Client: What surface of the target does this binder cover?

Consultant: It covers a patch of strands and loops, edged by helices, on a type II toxin-antitoxin system PemK/MazF family toxin from Microbispora.

Client: Here is the target: MWWADVPYEDGPGHKVRPCVVLRTHRGGAEVLKITSQDRSDRSDHVEIPTRTWDPDADHNSFLDLTGPVRVPVSDFQDRAGTLDARVWRQVCRLHEITPN

And here is the starting design, an 87-residue minibinder: MKSLEELIREIEEAVKRRDEEAFDRTLEELREAYRRASLESLIRAYDMLDRFRQRMDYKESNVQNLMLDVVVVGDAIKKRAEALASQ

Structure prediction before any mutation:
């Protein structure tokens, strides 16, 4: 996961948050967004620990498994941590990312 | 000193081994070396990194993180080459 400046889903503006990198391209990458809003009722989101990047967190976050966005290299900041291997495999199956 | 090409091969091997410490050491050395490099060396180095990025398949989130660093380094090399070409 990487800290990146990503657009809000529901309106104008951007926010720096952890993202899951799907595919790299020249000058950037395709990413999946993470939200702190409760999405436990949605099948297209998966719950992940917020403490991976915020040790003071009092609740989990949700990874949006759908709707990847392209982020230019200038909008990435730093590594945020490693996504759990089981969740990463779920992402790979959904987005048809295959092992070599 | 090591050439850009040697440093890029070391980066490629560090990614294949999943050796983040070796990757970070070599990346730091590369950030110093590319400032001294000729335009021709920068162009070759960028091409090597871009081809490596295209060959690598994401299997693990650890490799995924390292591959984004490869994109970041490639962009820095390209920008340095563009700066030299405009002189």

How should I read the results?

Consultant: Every structure and outcome here is computed, not measured. Each design is compared with the parent, the best design up to that point.

Client: What happens with N65S and V71A, in binder helix 4?

Consultant: The design is predicted to bind far worse. In the parent, N65 hydrogen-bonds to the backbone of target M1 and G81, and V71 rests against target T24 and G27. Shorter side chains may weaken both footholds, but the variant cannot be placed reliably.

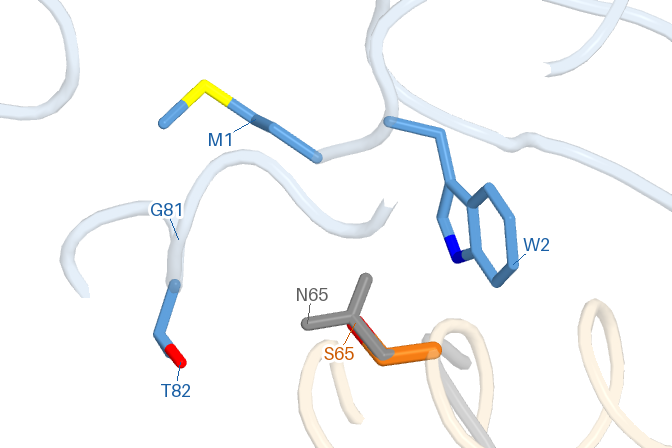
N65S is overlaid on the parent's pose near target M1, W2 and G81, with the old side chain gray, the new one orange and target residues blue. Dashes in these pictures mark polar contacts in a single prediction; the text goes by what most predictions agree on, which may be fewer bonds.

Client: And Y58L with S61L?

Consultant: Together they are predicted to be neutral, so the parent stays. Binder loop position 58 trades its hydrogen bond to target T24 for packing along V21 through T24. In helix 4, L61 reaches beyond target L83 to T82 and W88. The added packing may offset lost hydrogen bonds, including binder N65's to target G81.

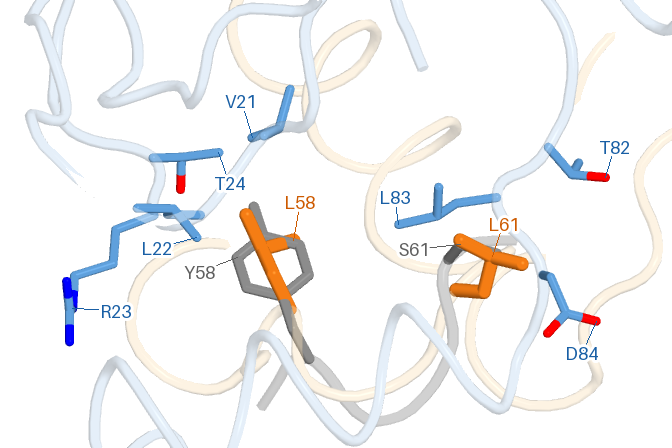
Y58L and S61L appear with target V21 through T24, T82 and L83.

Client: What about S61V and V71S?

Consultant: This design underperforms badly in silico. The original residues touch target L83, T24 and G27, but no dependable arrangement emerges for their replacements. Losing valine's nonpolar bulk at 71 may contribute.

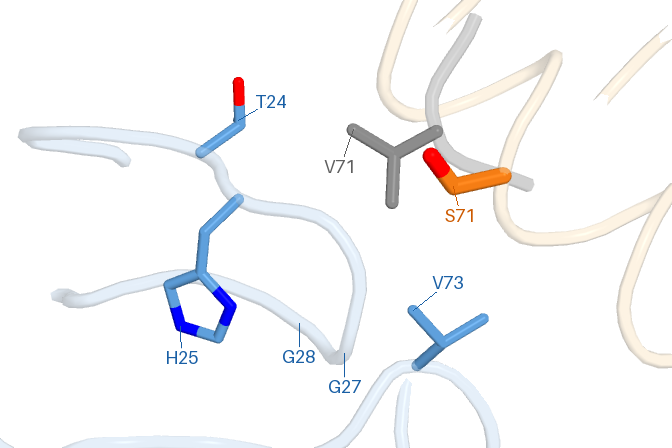
V71S is shown near target T24, G27 and V73.

Client: How do D57G and Q64T fare?

Consultant: They are expected to reduce affinity sharply. The parent's loop residue D57 meets target P99 and N100, while Q64 in helix 4 lies against target V21 and W88. Glycine could loosen the loop and threonine suits helices poorly, though the new contacts are uncertain.

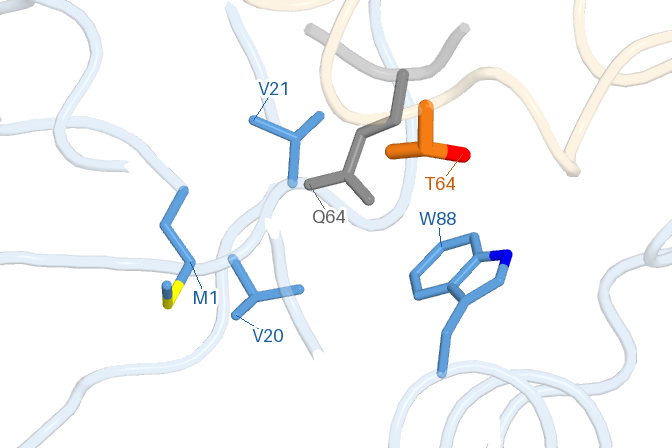
Q64T is shown beside target V21 and W88.

Client: And F23K with Q64E?

Consultant: That pair is predicted to be strongly deleterious, with no trustworthy placement. Glutamate would bring charge to nonpolar target V21 and W88. F23, in binder helix 2, only grazes target R79 and may matter more to the binder's fold.

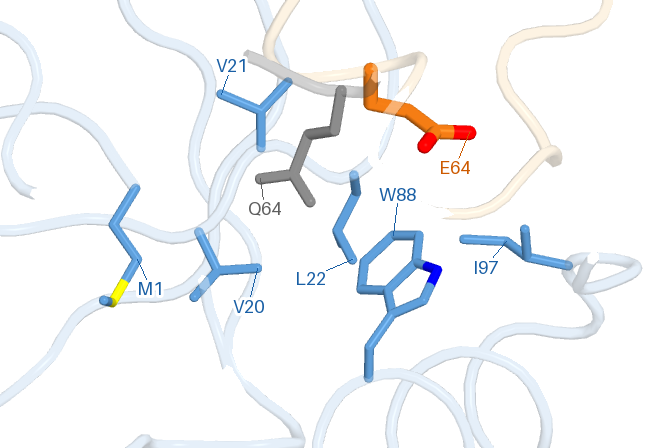
Q64E appears with target V21, L22 and W88.

Client: What do K59L and Q64S do?

Consultant: They are expected to enhance affinity, and both carry forward. In the binder loop, L59 keeps lysine's contact with target P99 and adds T98, while the backbones of positions 58 and 59 gain hydrogen bonds to target W88. S64 still touches target V21 and W88. Leucine may seat the loop better, though neither change is isolated.

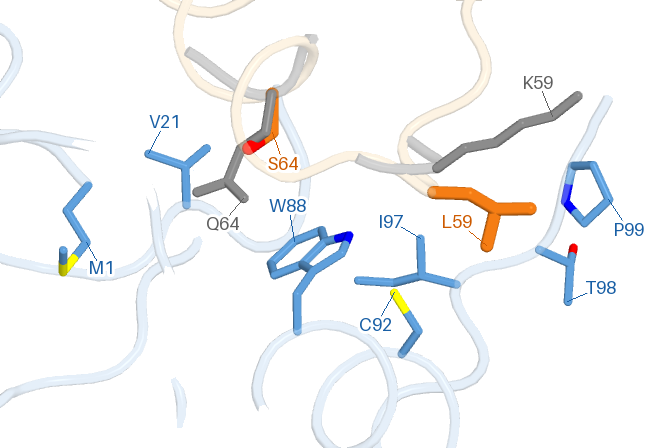
K59L and Q64S are shown with target V21, W88, T98 and P99.

Client: How about E28R and N65D?

Consultant: The design outperforms the parent in silico and replaces it. D65 retains hydrogen bonds to target M1 and W2 but loses the one to G81. Position 28 in helix 2 has no lasting target contact either way. The contacts leave the gain unexplained, although aspartate might suit the positive charge of nearby target R79.

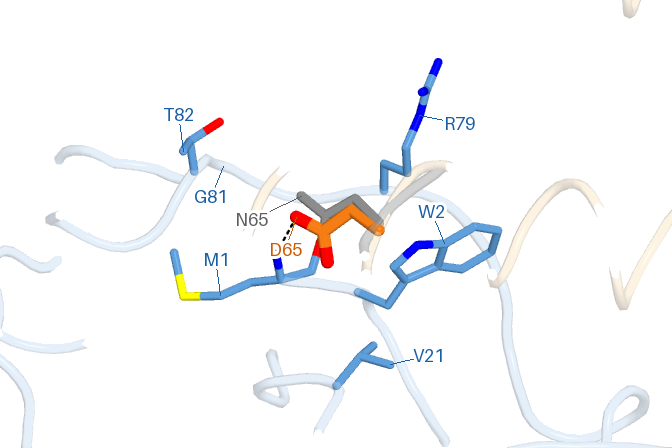
N65D appears among target M1, W2, R79 and G81.

Client: And Y46Q with D65M?

Consultant: Binding is predicted to be much worse. M65 lies against target W2, R79 and G81, but cannot keep aspartate's hydrogen bond to the M1 backbone, a plausible cost. Position 46 in binder helix 3 also loses a faint contact with target R26.

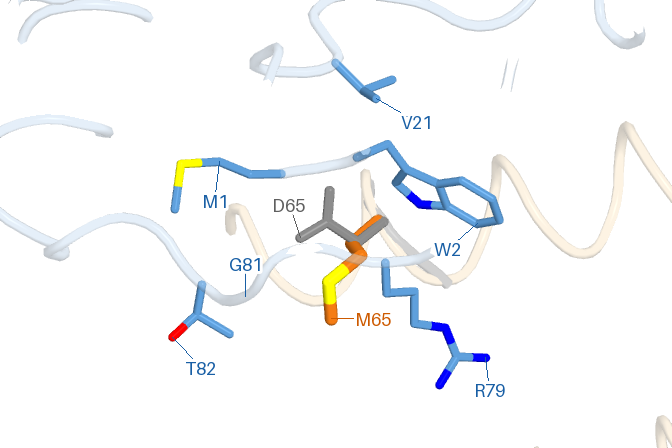
D65M is drawn with target M1, W2, R79 and G81.

Client: What about D57E and D65N?

Consultant: They are predicted to be deleterious. N65 regains the hydrogen bond to target G81 but gives up the negative charge. E57 leaves target P99 and only skims L22 and T24. Either loss could be responsible.

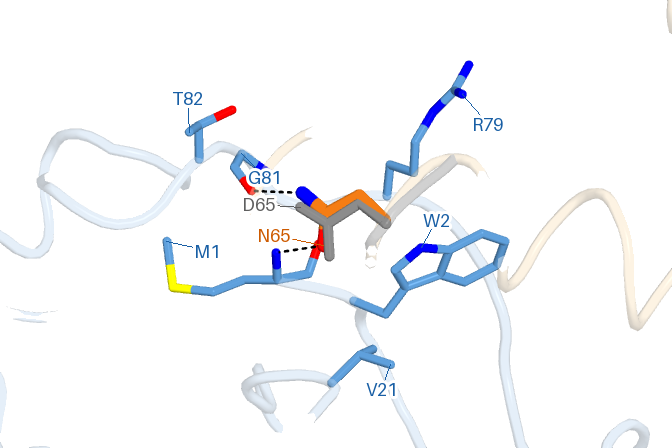
D65N is shown near target M1, W2, R79 and G81.

Client: How do D24N and S64Q compare?

Consultant: This design is predicted to bind better and becomes the parent. Where S64 now touches only target V21, glutamine also reaches W88 and hydrogen-bonds to the L22 backbone, so its length probably helps. In helix 2, N24 replaces a salt bridge to target R79 with a hydrogen bond.

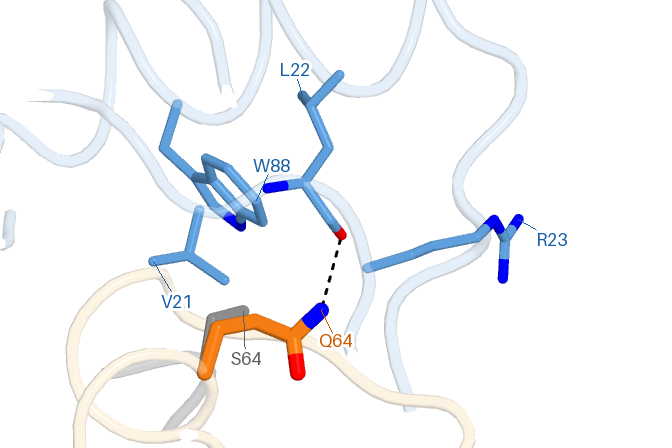
S64Q appears beside target V21, L22 and W88.

Client: And F23R with Q54R?

Consultant: Affinity is expected to fall steeply, and no reliable complex emerges. Binder F23 and Q54 only brush target R79 and R26, respectively. New arginines might repel those residues, or removing phenylalanine might unsettle the fold.

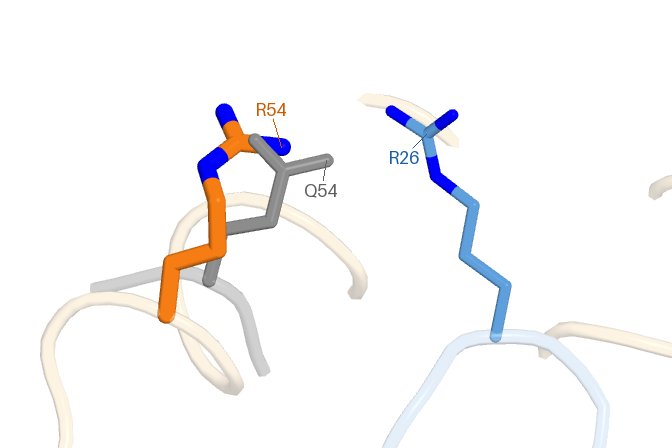
Q54R is shown with target R26.

Client: What comes of R53Y and K78E?

Consultant: The design underperforms by a wide margin in silico. R53 in helix 3 lies along target T24 and H25, whereas tyrosine finds no stable contact. That packing may outweigh arginine's repulsion from target R26. E78 in helix 4 hardly reaches R26.

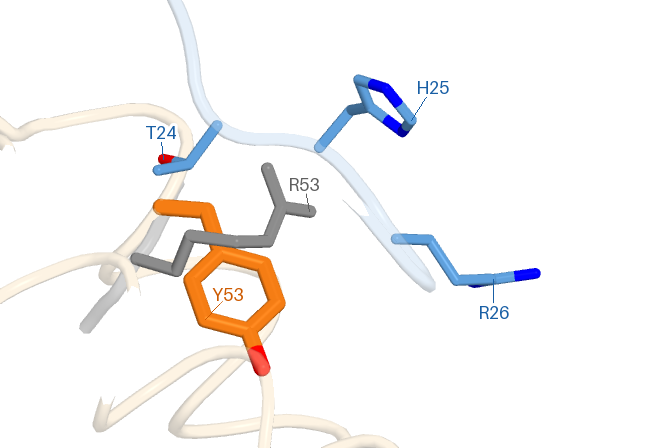
R53Y appears near target T24, H25 and R26.

Client: And L27I with M56T?

Consultant: These are expected to reduce affinity. Position 27 in helix 2 stays off the interface, and loop position 56 gains only a glancing contact with target N100. Contacts are added elsewhere, so the interface offers no clear explanation.

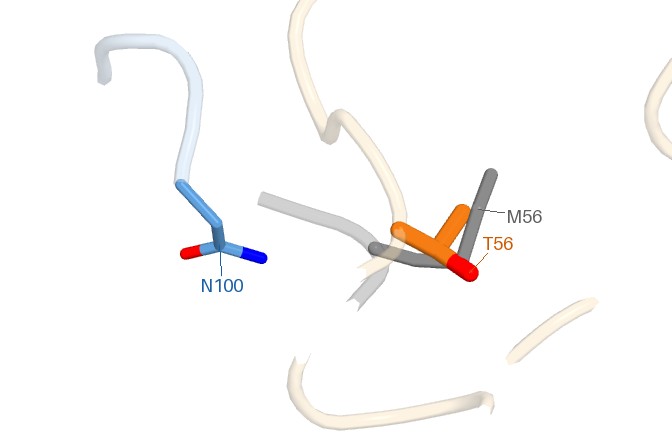
M56T is drawn beside target N100.

Client: What about R53S and D65S?

Consultant: The pair is predicted to be highly deleterious. S53 gives up packing against target T24 and H25. S65 keeps the hydrogen bonds to target M1 and W2 but no longer fits closely against them, suggesting that serine is too small at one or both sites.

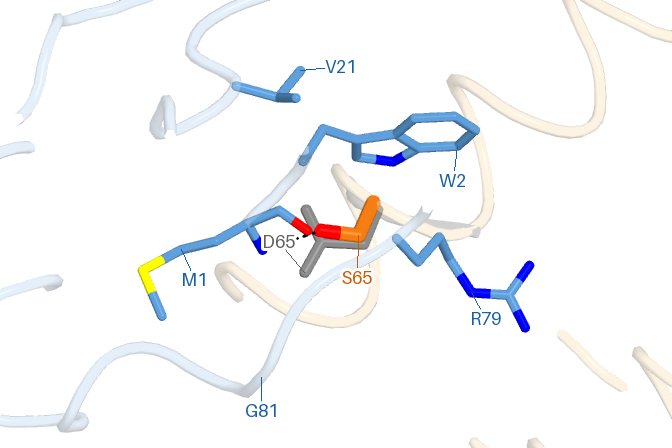
D65S is shown with target M1, W2 and R79.

Client: How do L59F and S61V do?

Consultant: The design is predicted to bind far worse. F59 stays on target P99, exchanging N100 for I97 and T98. V61 loses serine's fit against target L83 and W88. The bulky ring or the branched valine may shift this end of the interface.

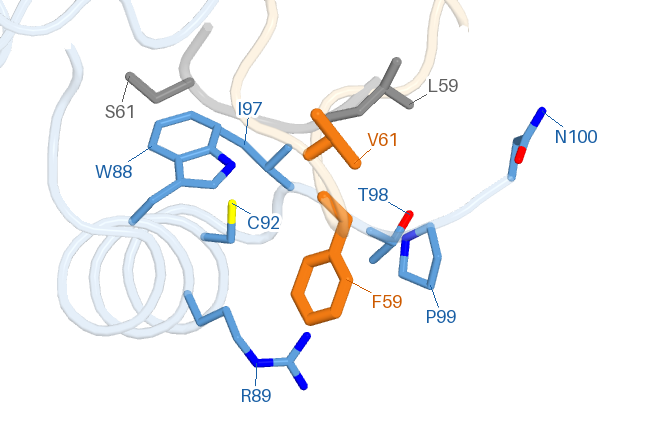
L59F and S61V appear with target W88 and I97 through N100.

Client: And F23N with L59M?

Consultant: A large drop in affinity is expected. M59 keeps target N100 but loses P99 and the backbone hydrogen bond to W88, and binder Q64 also leaves W88. Position 23 no longer grazes target R79, and binder N24 loses its hydrogen bond there, so both regions seem disturbed.

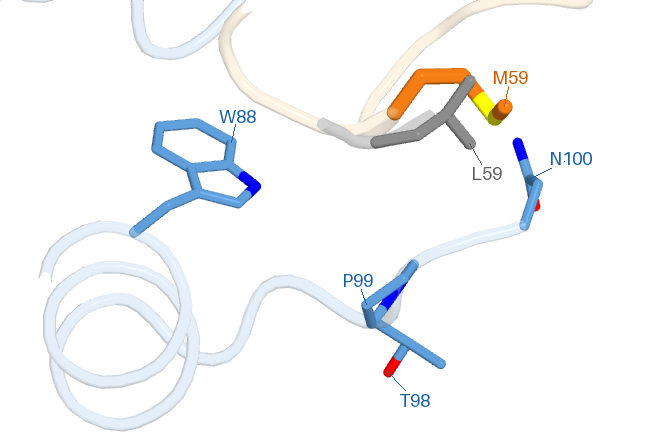
L59M is drawn near target W88, P99 and N100.

Client: What happens with R53S and L59K?

Consultant: The design underperforms in silico. K59 preserves the backbone hydrogen bond to target W88 and spans I97 through N100, while S53 scarcely meets target T24. Lost packing at 53 is a plausible cause, though lysine's charge may contribute.

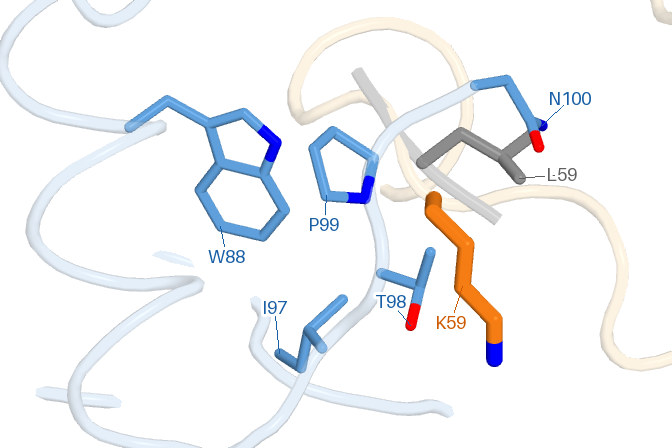
L59K appears with target W88 and I97 through N100.

Client: Which design is best overall?

Consultant: The one carrying D24N, E28R, K59L and N65D, with Q64 restored. It is predicted to bind far better than the start, with a confidently modelled interface: MKSLEELIREIEEAVKRRDEEAFNRTLRELREAYRRASLESLIRAYDMLDRFRQRMDYLESNVQDLMLDVVVVGDAIKKRAEALASQ

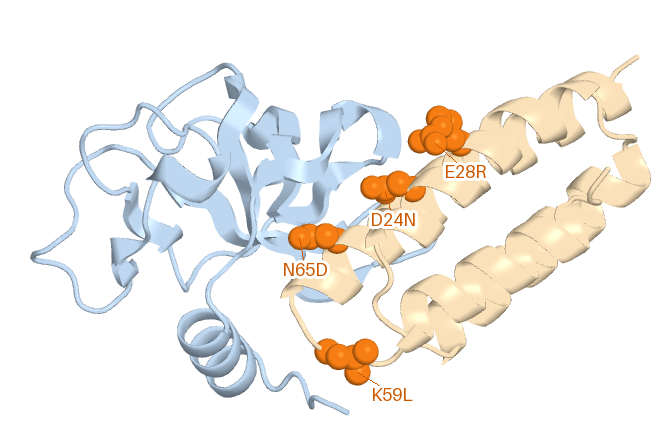
The whole final complex shows the target in pale blue and the binder in pale orange, with side chains that differ from the start as orange spheres.

Client: So what does this target want from a binder?

Consultant: The predictions favor an interface centered on helix 4. Glutamine at 64 spans target V21 and W88 while bonding to the L22 backbone, and aspartate at 65 meets target M1 and W2. Binder L68 and D69, never varied, cover target W2, with D69 also pairing with R79. Around them, the favored residues are leucine at 59 against target P99, serine at 61 by L83 and W88 (leucine also appears tolerated), and arginine at 53 and valine at 71 against T24.

The predictions argue against shrinking 53 or 71, removing F23, and placing valine at 61, threonine or glutamate at 64, serine or methionine at 65, or phenylalanine or methionine at 59. Because the changes come in pairs, each single-position preference remains an inference.